# Swapping side chains in a minibinder against NrdR

The target is the transcriptional repressor NrdR, from Bacteria candidate phyla.

Target sequence: MKCPYCRAETTDVYNSRPTKFGTQIWRRRRCLSCHESFTTYEAADLGFMKVMKKSGKRERYSRAKLFSGIYGAFLEISGKQNVVDAVTDTVESRILDTKKEEIHTDQIAQIVLATLKHYNMAAFMRYLANQADVVNEAQLRRELKKY

Starting binder: GREELGRLALVAFVFASEESRPGETFEEALDRLIPDLTPEERQFILDRYANNPEWLEEFRRSQ

Folding the sequences together gives this model.
Amino acid sequence: MKCPYCRAETTDVYNSRPTKFGTQIWRRRRCLSCHESFTTYEAADLGFMKVMKKSGKRERYSRAKLFSGIYGAFLEISGKQNVVDAVTDTVESRILDTKKEEIHTDQIAQIVLATLKHYNMAAFMRYLANQADVVNEAQLRRELKKY
Amino acid sequence: GREELGRLALVAFVFASEESRPGETFEEALDRLIPDLTPEERQFILDRYANNPEWLEEFRRSQ
Repeated sequence: MKCPYCRAETTDVYNSRPTKFGTQIWRRRRCLSCHESFTTYEAADLGFMKVMKKSGKRERYSRAKLFSGIYGAFLEISGKQNVVDAVTDTVESRILDTKKEEIHTDQIAQIVLATLKHYNMAAFMRYLANQADVVNEAQLRRELKKY
Repeated sequence: GREELGRLALVAFVFASEESRPGETFEEALDRLIPDLTPEERQFILDRYANNPEWLEEFRRSQ
């Protein structure tokens, strides 16, 4: 792996451990050329999954898009990034539990909402309020019963 | 934005109507059910409720 500081190819791993309950591998690496140390993480790539949009368009799954949507539901607080990262991990795990290569955006939203309800009720409400199909009381009463 | 706050107020109203307790005011239900609202969000929701005769009546009927 190239050094991120000097771009030399001469880097090695001198420490490794599992993180995030074994879903990631944390690695400490050093550059033999510039002697800087740096950290890498290895994780499963969910980019093989397709997300079906309401428009009918299909796109590759993006953790960044999922994270951003969840992030917008939380206030600016200390540790917000870590909380949102944990919620995103939980949602990804539940997406993988479907055992499908394709998933609709509505299904992802339902998984996010079910997860958020147990983390933070205001975040749950903010996320639900930002869904494009939140338009009237009758529809909302049906949606709220799902969670 | 203001549209987002309006949608949040709608969601909060519906949730409080469904989950309110007998004798509980809308403000009491809101504070119990959604304690992590900002002061700005909370005030916006309360103002929207107070200025909506249909919501006032619907909340009373939900109890």

All structures and binding effects here are computed rather than measured.

## Round 1

Glutamate in place of Gly6, with aspartate in place of Glu18, seems to help predicted binding. Position 6, in the binder's first helix, has no lasting target contact before or after. The shorter Asp18 keeps the packing and salt bridge with target Arg141, while binder Leu10 leaves target Asn136. These contacts do not explain the gain. The variant becomes the parent, the base for further swaps.

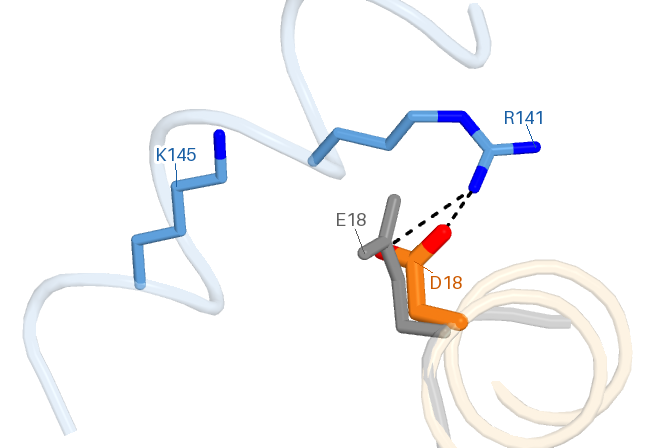
Aspartate (orange) in place of Glu18 (gray), with target Arg141 and Lys145 (blue). In every panel, a dashed line is a polar contact in that particular model; the text follows the consensus of the predictions, so the two can differ.

## Round 2

For phenylalanine in place of Glu6 and glutamate in place of Asp18, the model reports impaired binding. Phe6 finds no stable partner, and Glu18 bridges to target Arg141 without packing against it. Binder Ile34 and Asp36 lose touch with target Met121 and Asn120, respectively, though contacts form elsewhere. Neither swap is kept.

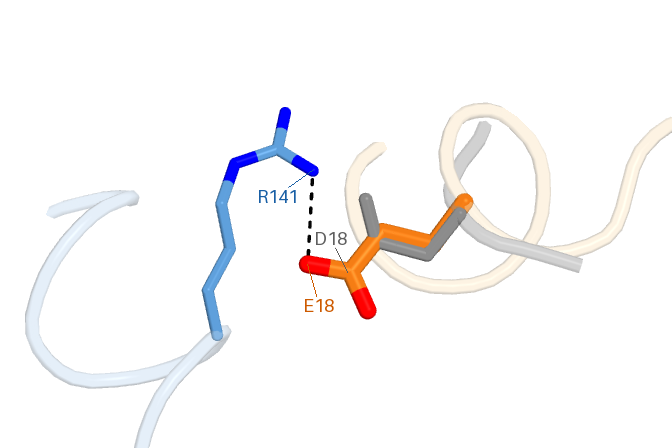
Glutamate in place of Asp18, with target Arg141.

## Round 3

Think of phenylalanine in place of Leu8, plus leucine in place of Phe13, as a large downgrade to predicted binding. In the parent, Leu8 rests on target Met125 and Arg126, while Phe13 only grazes target Glu137. The variant cannot be placed reliably on the target, so the cause stays open. The parent stands.

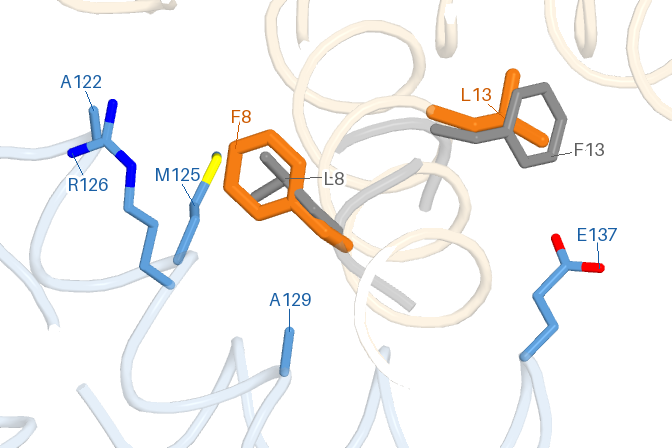
Phenylalanine in place of Leu8 and leucine in place of Phe13, with target Met125, Arg126 and Glu137.

## Round 4

Lysine in place of Val14, with glutamate in place of Asp18, seems to hurt predicted binding badly. Val14 sits among target Glu137, Leu140, Arg141 and Leu144. Lys14 gains a salt bridge to Glu137 but gives up Arg141 and Leu144, and binder Arg7 and Trp55 lose hydrogen bonds. Glu18 retains the aspartate's contacts, so a charge in a partly hydrophobic site is the likelier problem. Both swaps are dropped.

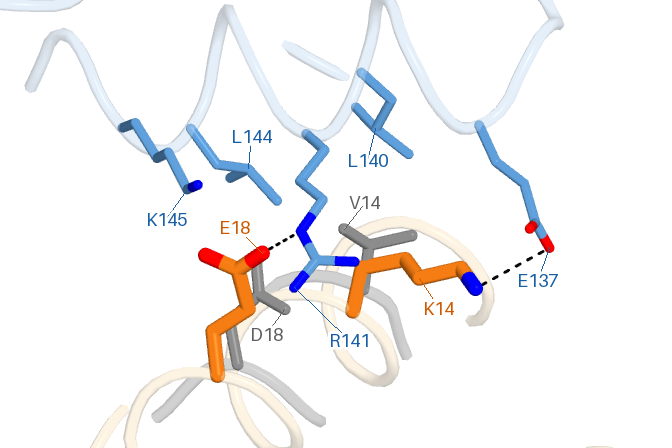
Lysine in place of Val14 and glutamate in place of Asp18, with target Glu137, Leu140, Arg141 and Leu144.

## Round 5

With arginine in place of Phe15 and threonine in place of Glu41, the model gives severely impaired binding. The parent's Phe15 lies against target Met121, Met125 and Leu144, and its Glu41, in the third helix, pairs with target Arg126. No trustworthy complex emerges. Arginine probably suits that hydrophobic patch poorly, and threonine cannot form the salt bridge. The parent stays.

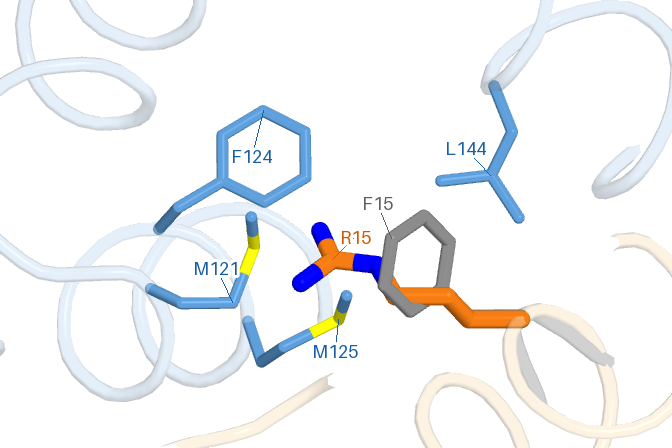
Arginine in place of Phe15, overlaid on the parent's pose, with target Met121, Met125 and Leu144.

## Round 6

Tyrosine in place of Asp36 and glutamine in place of Glu41 amount to a steep downgrade in predicted binding. Asp36, in a binder loop, touches target Asn120 in the parent. The variant's position is uncertain, but tyrosine may be too bulky there, and glutamine lacks the charge that pairs with target Arg126. Neither is retained.

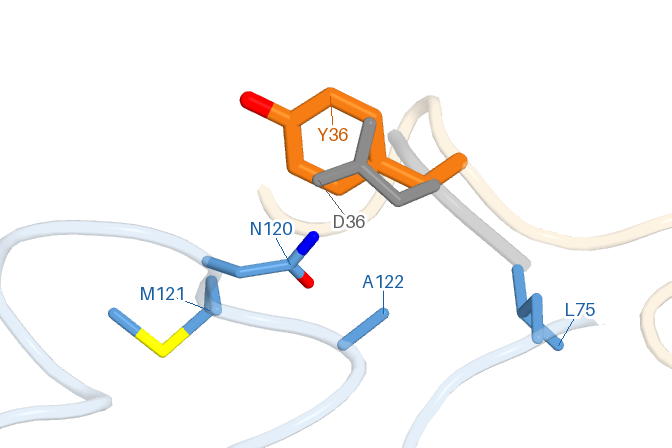
Tyrosine in place of Asp36, with target Leu75 and Asn120.

## Round 7

Methionine in place of Phe13 appears to hurt predicted binding greatly. Phe13 only brushes target Glu137, and Met13 has no persistent contact. Elsewhere, binder Val11 leaves target Leu128, and binder Trp55 loses its hydrogen bond to target Glu137. The ring may support the binder's own fold, which would also fit round 3. Phe13 stays.

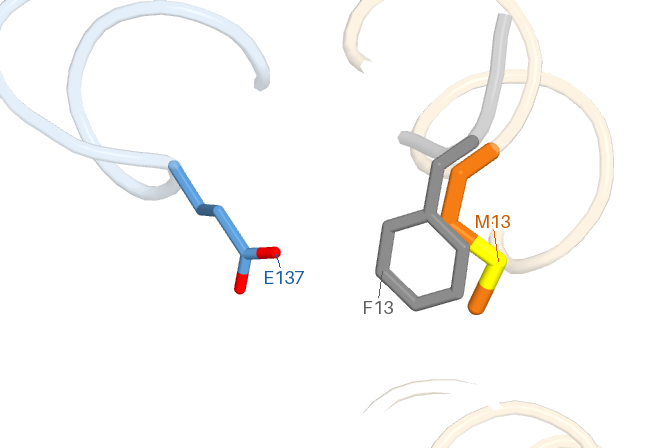
Methionine in place of Phe13, with target Glu137.

## Round 8

The model's output for glutamine in place of Asp47 and phenylalanine in place of Glu58 is sharply impaired binding. Position 47 stays off the interface. In the fourth helix, Glu58 bridges to target Arg141 while close to the like charge of target Glu137. Phe58 packs against both, but the bridge and binder Trp55's hydrogen bond disappear. The ring may suit this charged surface poorly, though its effect is not isolated. The parent stands.

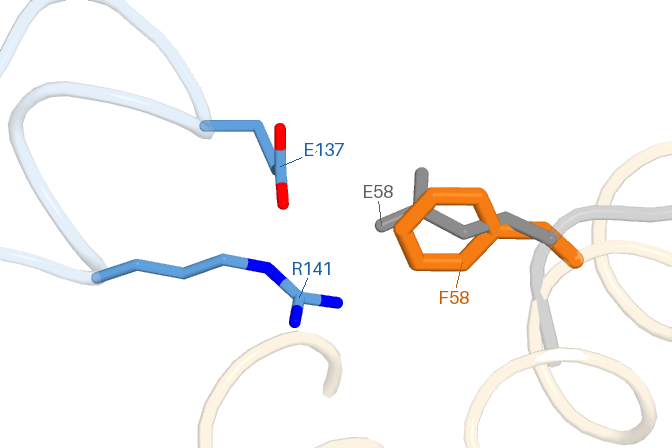
Phenylalanine in place of Glu58, with target Glu137 and Arg141.

## Round 9

Read phenylalanine in place of Leu8, with leucine in place of Phe15, as a downgrade to predicted binding. Phe8 adds target Ala129 to the leucine's contacts. Leu15, however, reaches only target Met121, losing Met125 and Leu144. Thinner coverage of this hydrophobic patch plausibly outweighs the added packing. Both swaps are discarded.

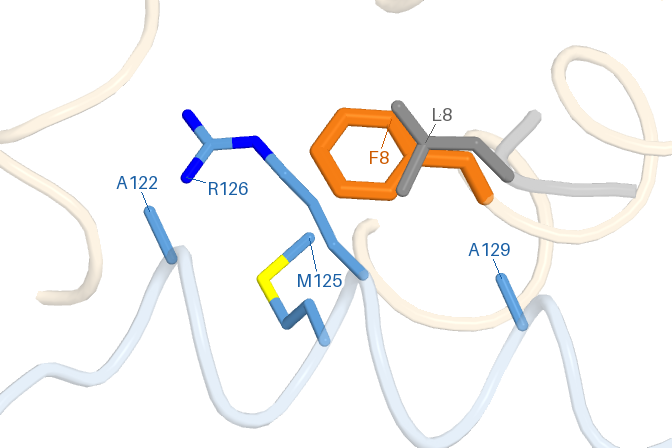
Phenylalanine in place of Leu8, with target Met125, Arg126 and Ala129.

## Round 10

Tyrosine in place of Phe15 seems to help predicted binding. The ring still covers target Met121, Met125 and Leu144, and the added hydroxyl shows no hydrogen bond to the target. The gain belongs to this swap, although the contacts do not reveal why. Tyr15 joins the parent.

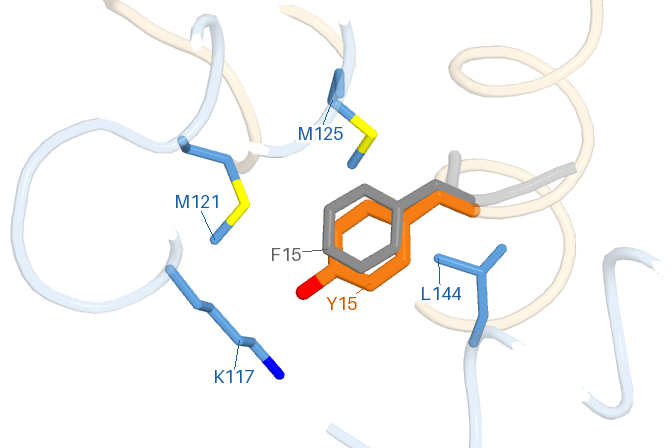
Tyrosine in place of Phe15, with target Lys117, Met121, Met125 and Leu144.

## Round 11

For alanine in place of Val11 and methionine in place of Asp18, the model reports improved binding. Ala11 keeps target Leu140 but releases Met125, Leu128 and Ala129. Met18 gives up the salt bridge to target Arg141, still packs against it, and extends to Leu144 and Lys145. Binder Trp55 loses its hydrogen bond and Glu58 its salt bridge. Methionine's flexible, nonpolar chain may more than repay these losses, but either swap could drive the gain. Both enter the parent.

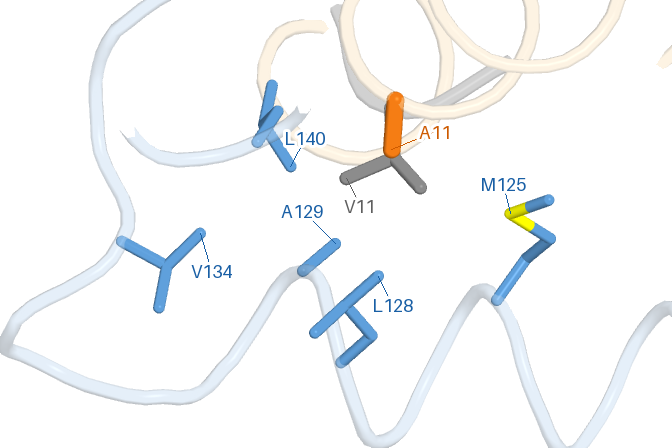
Alanine in place of Val11, with target Met125, Leu128, Ala129 and Leu140.

## Round 12

Think of tyrosine in place of Ile34 and valine in place of Leu37 as a major downgrade to predicted binding. In the parent's loop, Ile34 nestles against target Met121, Ala122 and Met125, while Leu37 skims target Ala122 and Arg126. The variant has no dependable placement, so crowding by Tyr34 is only a guess. The parent is unchanged.

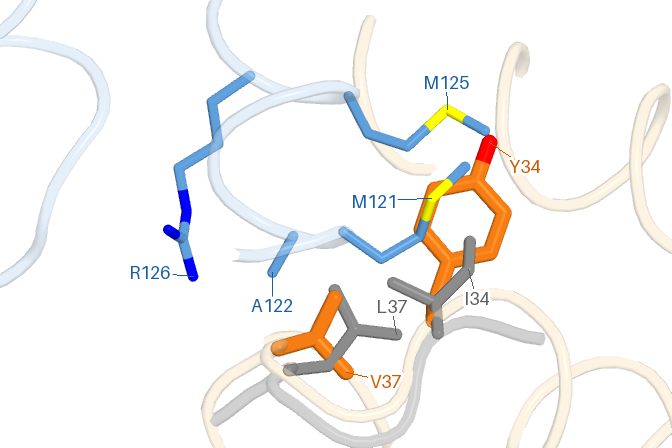
Tyrosine in place of Ile34 and valine in place of Leu37, overlaid on the parent's pose, with target Met121, Ala122, Met125 and Arg126.

## Round 13

Asparagine in place of Asp36, with lysine in place of Glu41, seems to hurt predicted binding severely. The swaps remove a charge beside target Asn120 and turn target Arg126's partner positive, inviting repulsion. As in rounds 5 and 6, the model cannot settle on a complex without Glu41, though that residue is not changed alone in any of them. The parent stays.

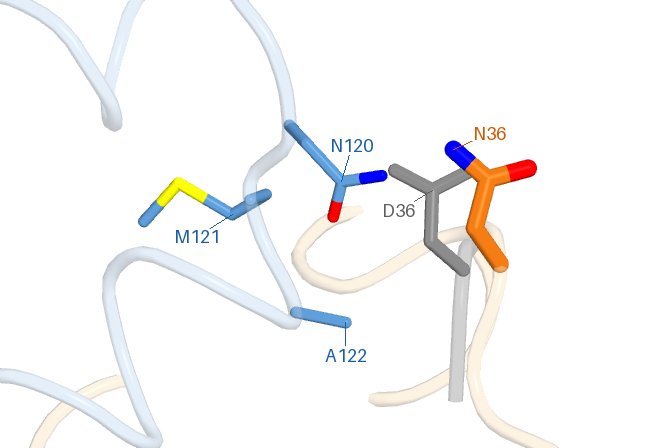
Asparagine in place of Asp36, with target Asn120, Met121 and Ala122.

## Round 14

Given leucine in place of Ala11 and tryptophan in place of Glu58, the model returns impaired binding. Leu11 reaches beyond target Leu140 to Leu128, Ala129 and Leu144, and Trp58 replaces a like-charge approach to target Glu137 with packing. Binder Leu10 slips off target Asn136, hinting that the extra bulk shifts the first helix. Neither swap is kept.

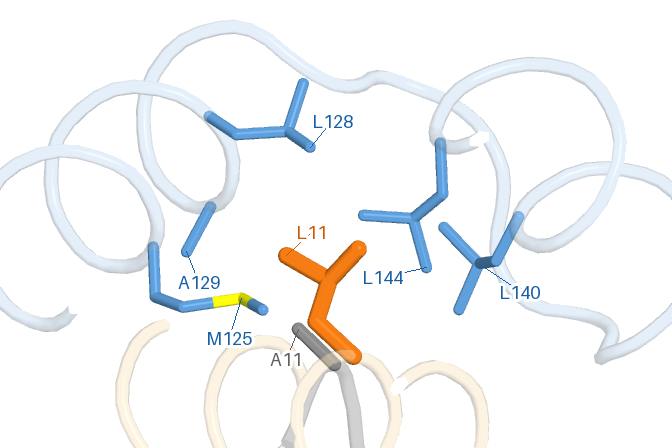
Leucine in place of Ala11, with target Leu128, Ala129, Leu140 and Leu144.

## Round 15

Valine in place of Ile34 and tyrosine in place of Leu37 count as a downgrade to predicted binding. Val34 retains target Met121, Ala122 and Met125, and Tyr37 now leans on the latter two. The contacts offer no clear cause, though valine may fill the site less fully. The parent keeps its loop.

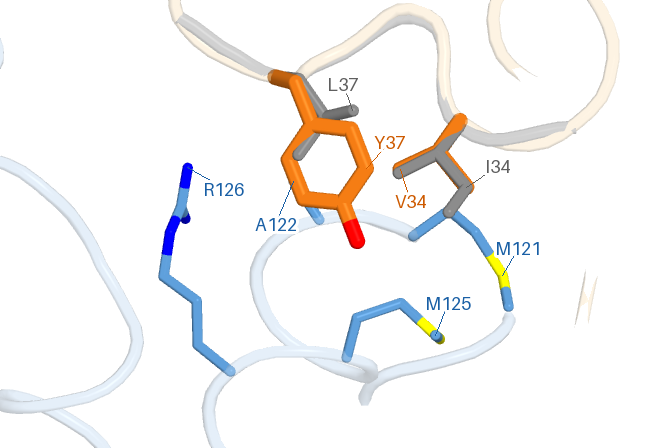
Valine in place of Ile34 and tyrosine in place of Leu37, with target Met121, Ala122 and Met125.

## Round 16

Alanine in place of Val14 seems to matter little for predicted binding. Packing against target Glu137, Leu140, Arg141 and Leu144 fades to light touches. Perhaps in compensation, binder Leu10 and Phe13 settle against target Glu137, and binder Glu58 regains its bridge to target Arg141. With no clear gain, Val14 stays.

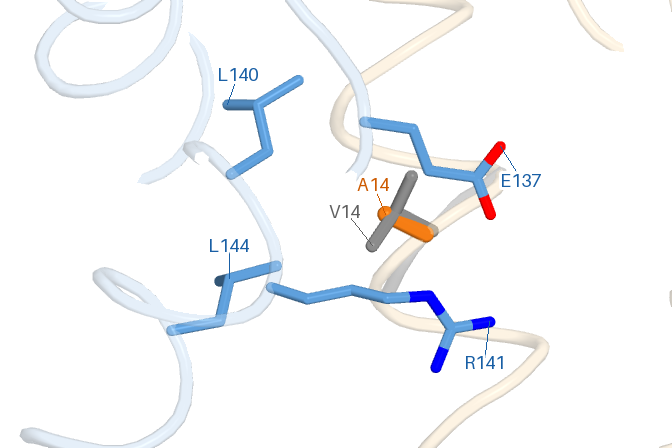
Alanine in place of Val14, with target Glu137, Leu140, Arg141 and Leu144.

## Round 17

For leucine in place of Ala11 and phenylalanine in place of Tyr15, the model predicts impaired binding. Leu11 again broadens its packing, while binder Leu8 and Leu10 lose target Arg126 and Asn136, respectively. Phe15 keeps the tyrosine's contacts but reverses the swap favored in round 10, so both changes may contribute. The parent stands.

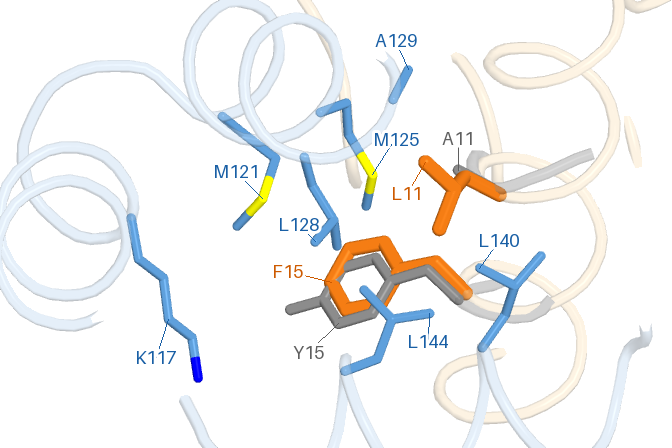
Leucine in place of Ala11 and phenylalanine in place of Tyr15, with target Met121, Met125, Leu140 and Leu144.

## The resulting design

The best design is the parent from round 11, carrying Glu6, Ala11, Tyr15 and Met18. It is predicted to bind far better than the start, and its interface is modelled with confidence.

Final binder: GREELERLALAAFVYASMESRPGETFEEALDRLIPDLTPEERQFILDRYANNPEWLEEFRRSQ

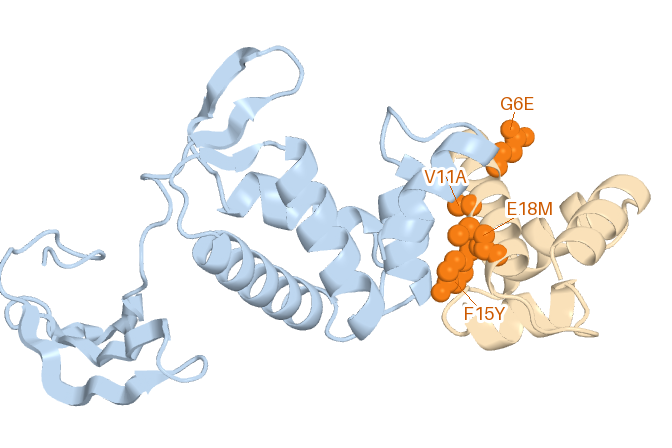
The final complex, with the target pale blue, the binder pale orange and side chains that differ from the start as orange spheres.

## What the predictions favor

The binder's first helix carries most of the interface. The predictions favor an aromatic ring at position 15, tyrosine above phenylalanine, across target Met121, Met125 and Leu144. They also favor small Ala11 together with nonpolar Met18, and accept valine or alanine at 14. Binder Arg7 hydrogen-bonds to the target backbone, Leu8 and Leu10 add packing, and Phe13 is worth keeping despite its slight contact.

Beyond that helix, the favored designs keep Ile34 against target Met121, Ala122 and Met125, and acidic Glu41 opposite target Arg126. Binder changes to avoid, judging from paired swaps, include positive charge at 14, 15 or 41, leucine at 11, and aromatic rings at 8, 34, 36, 37 or 58. Added contact alone does not reliably improve predicted binding to this target.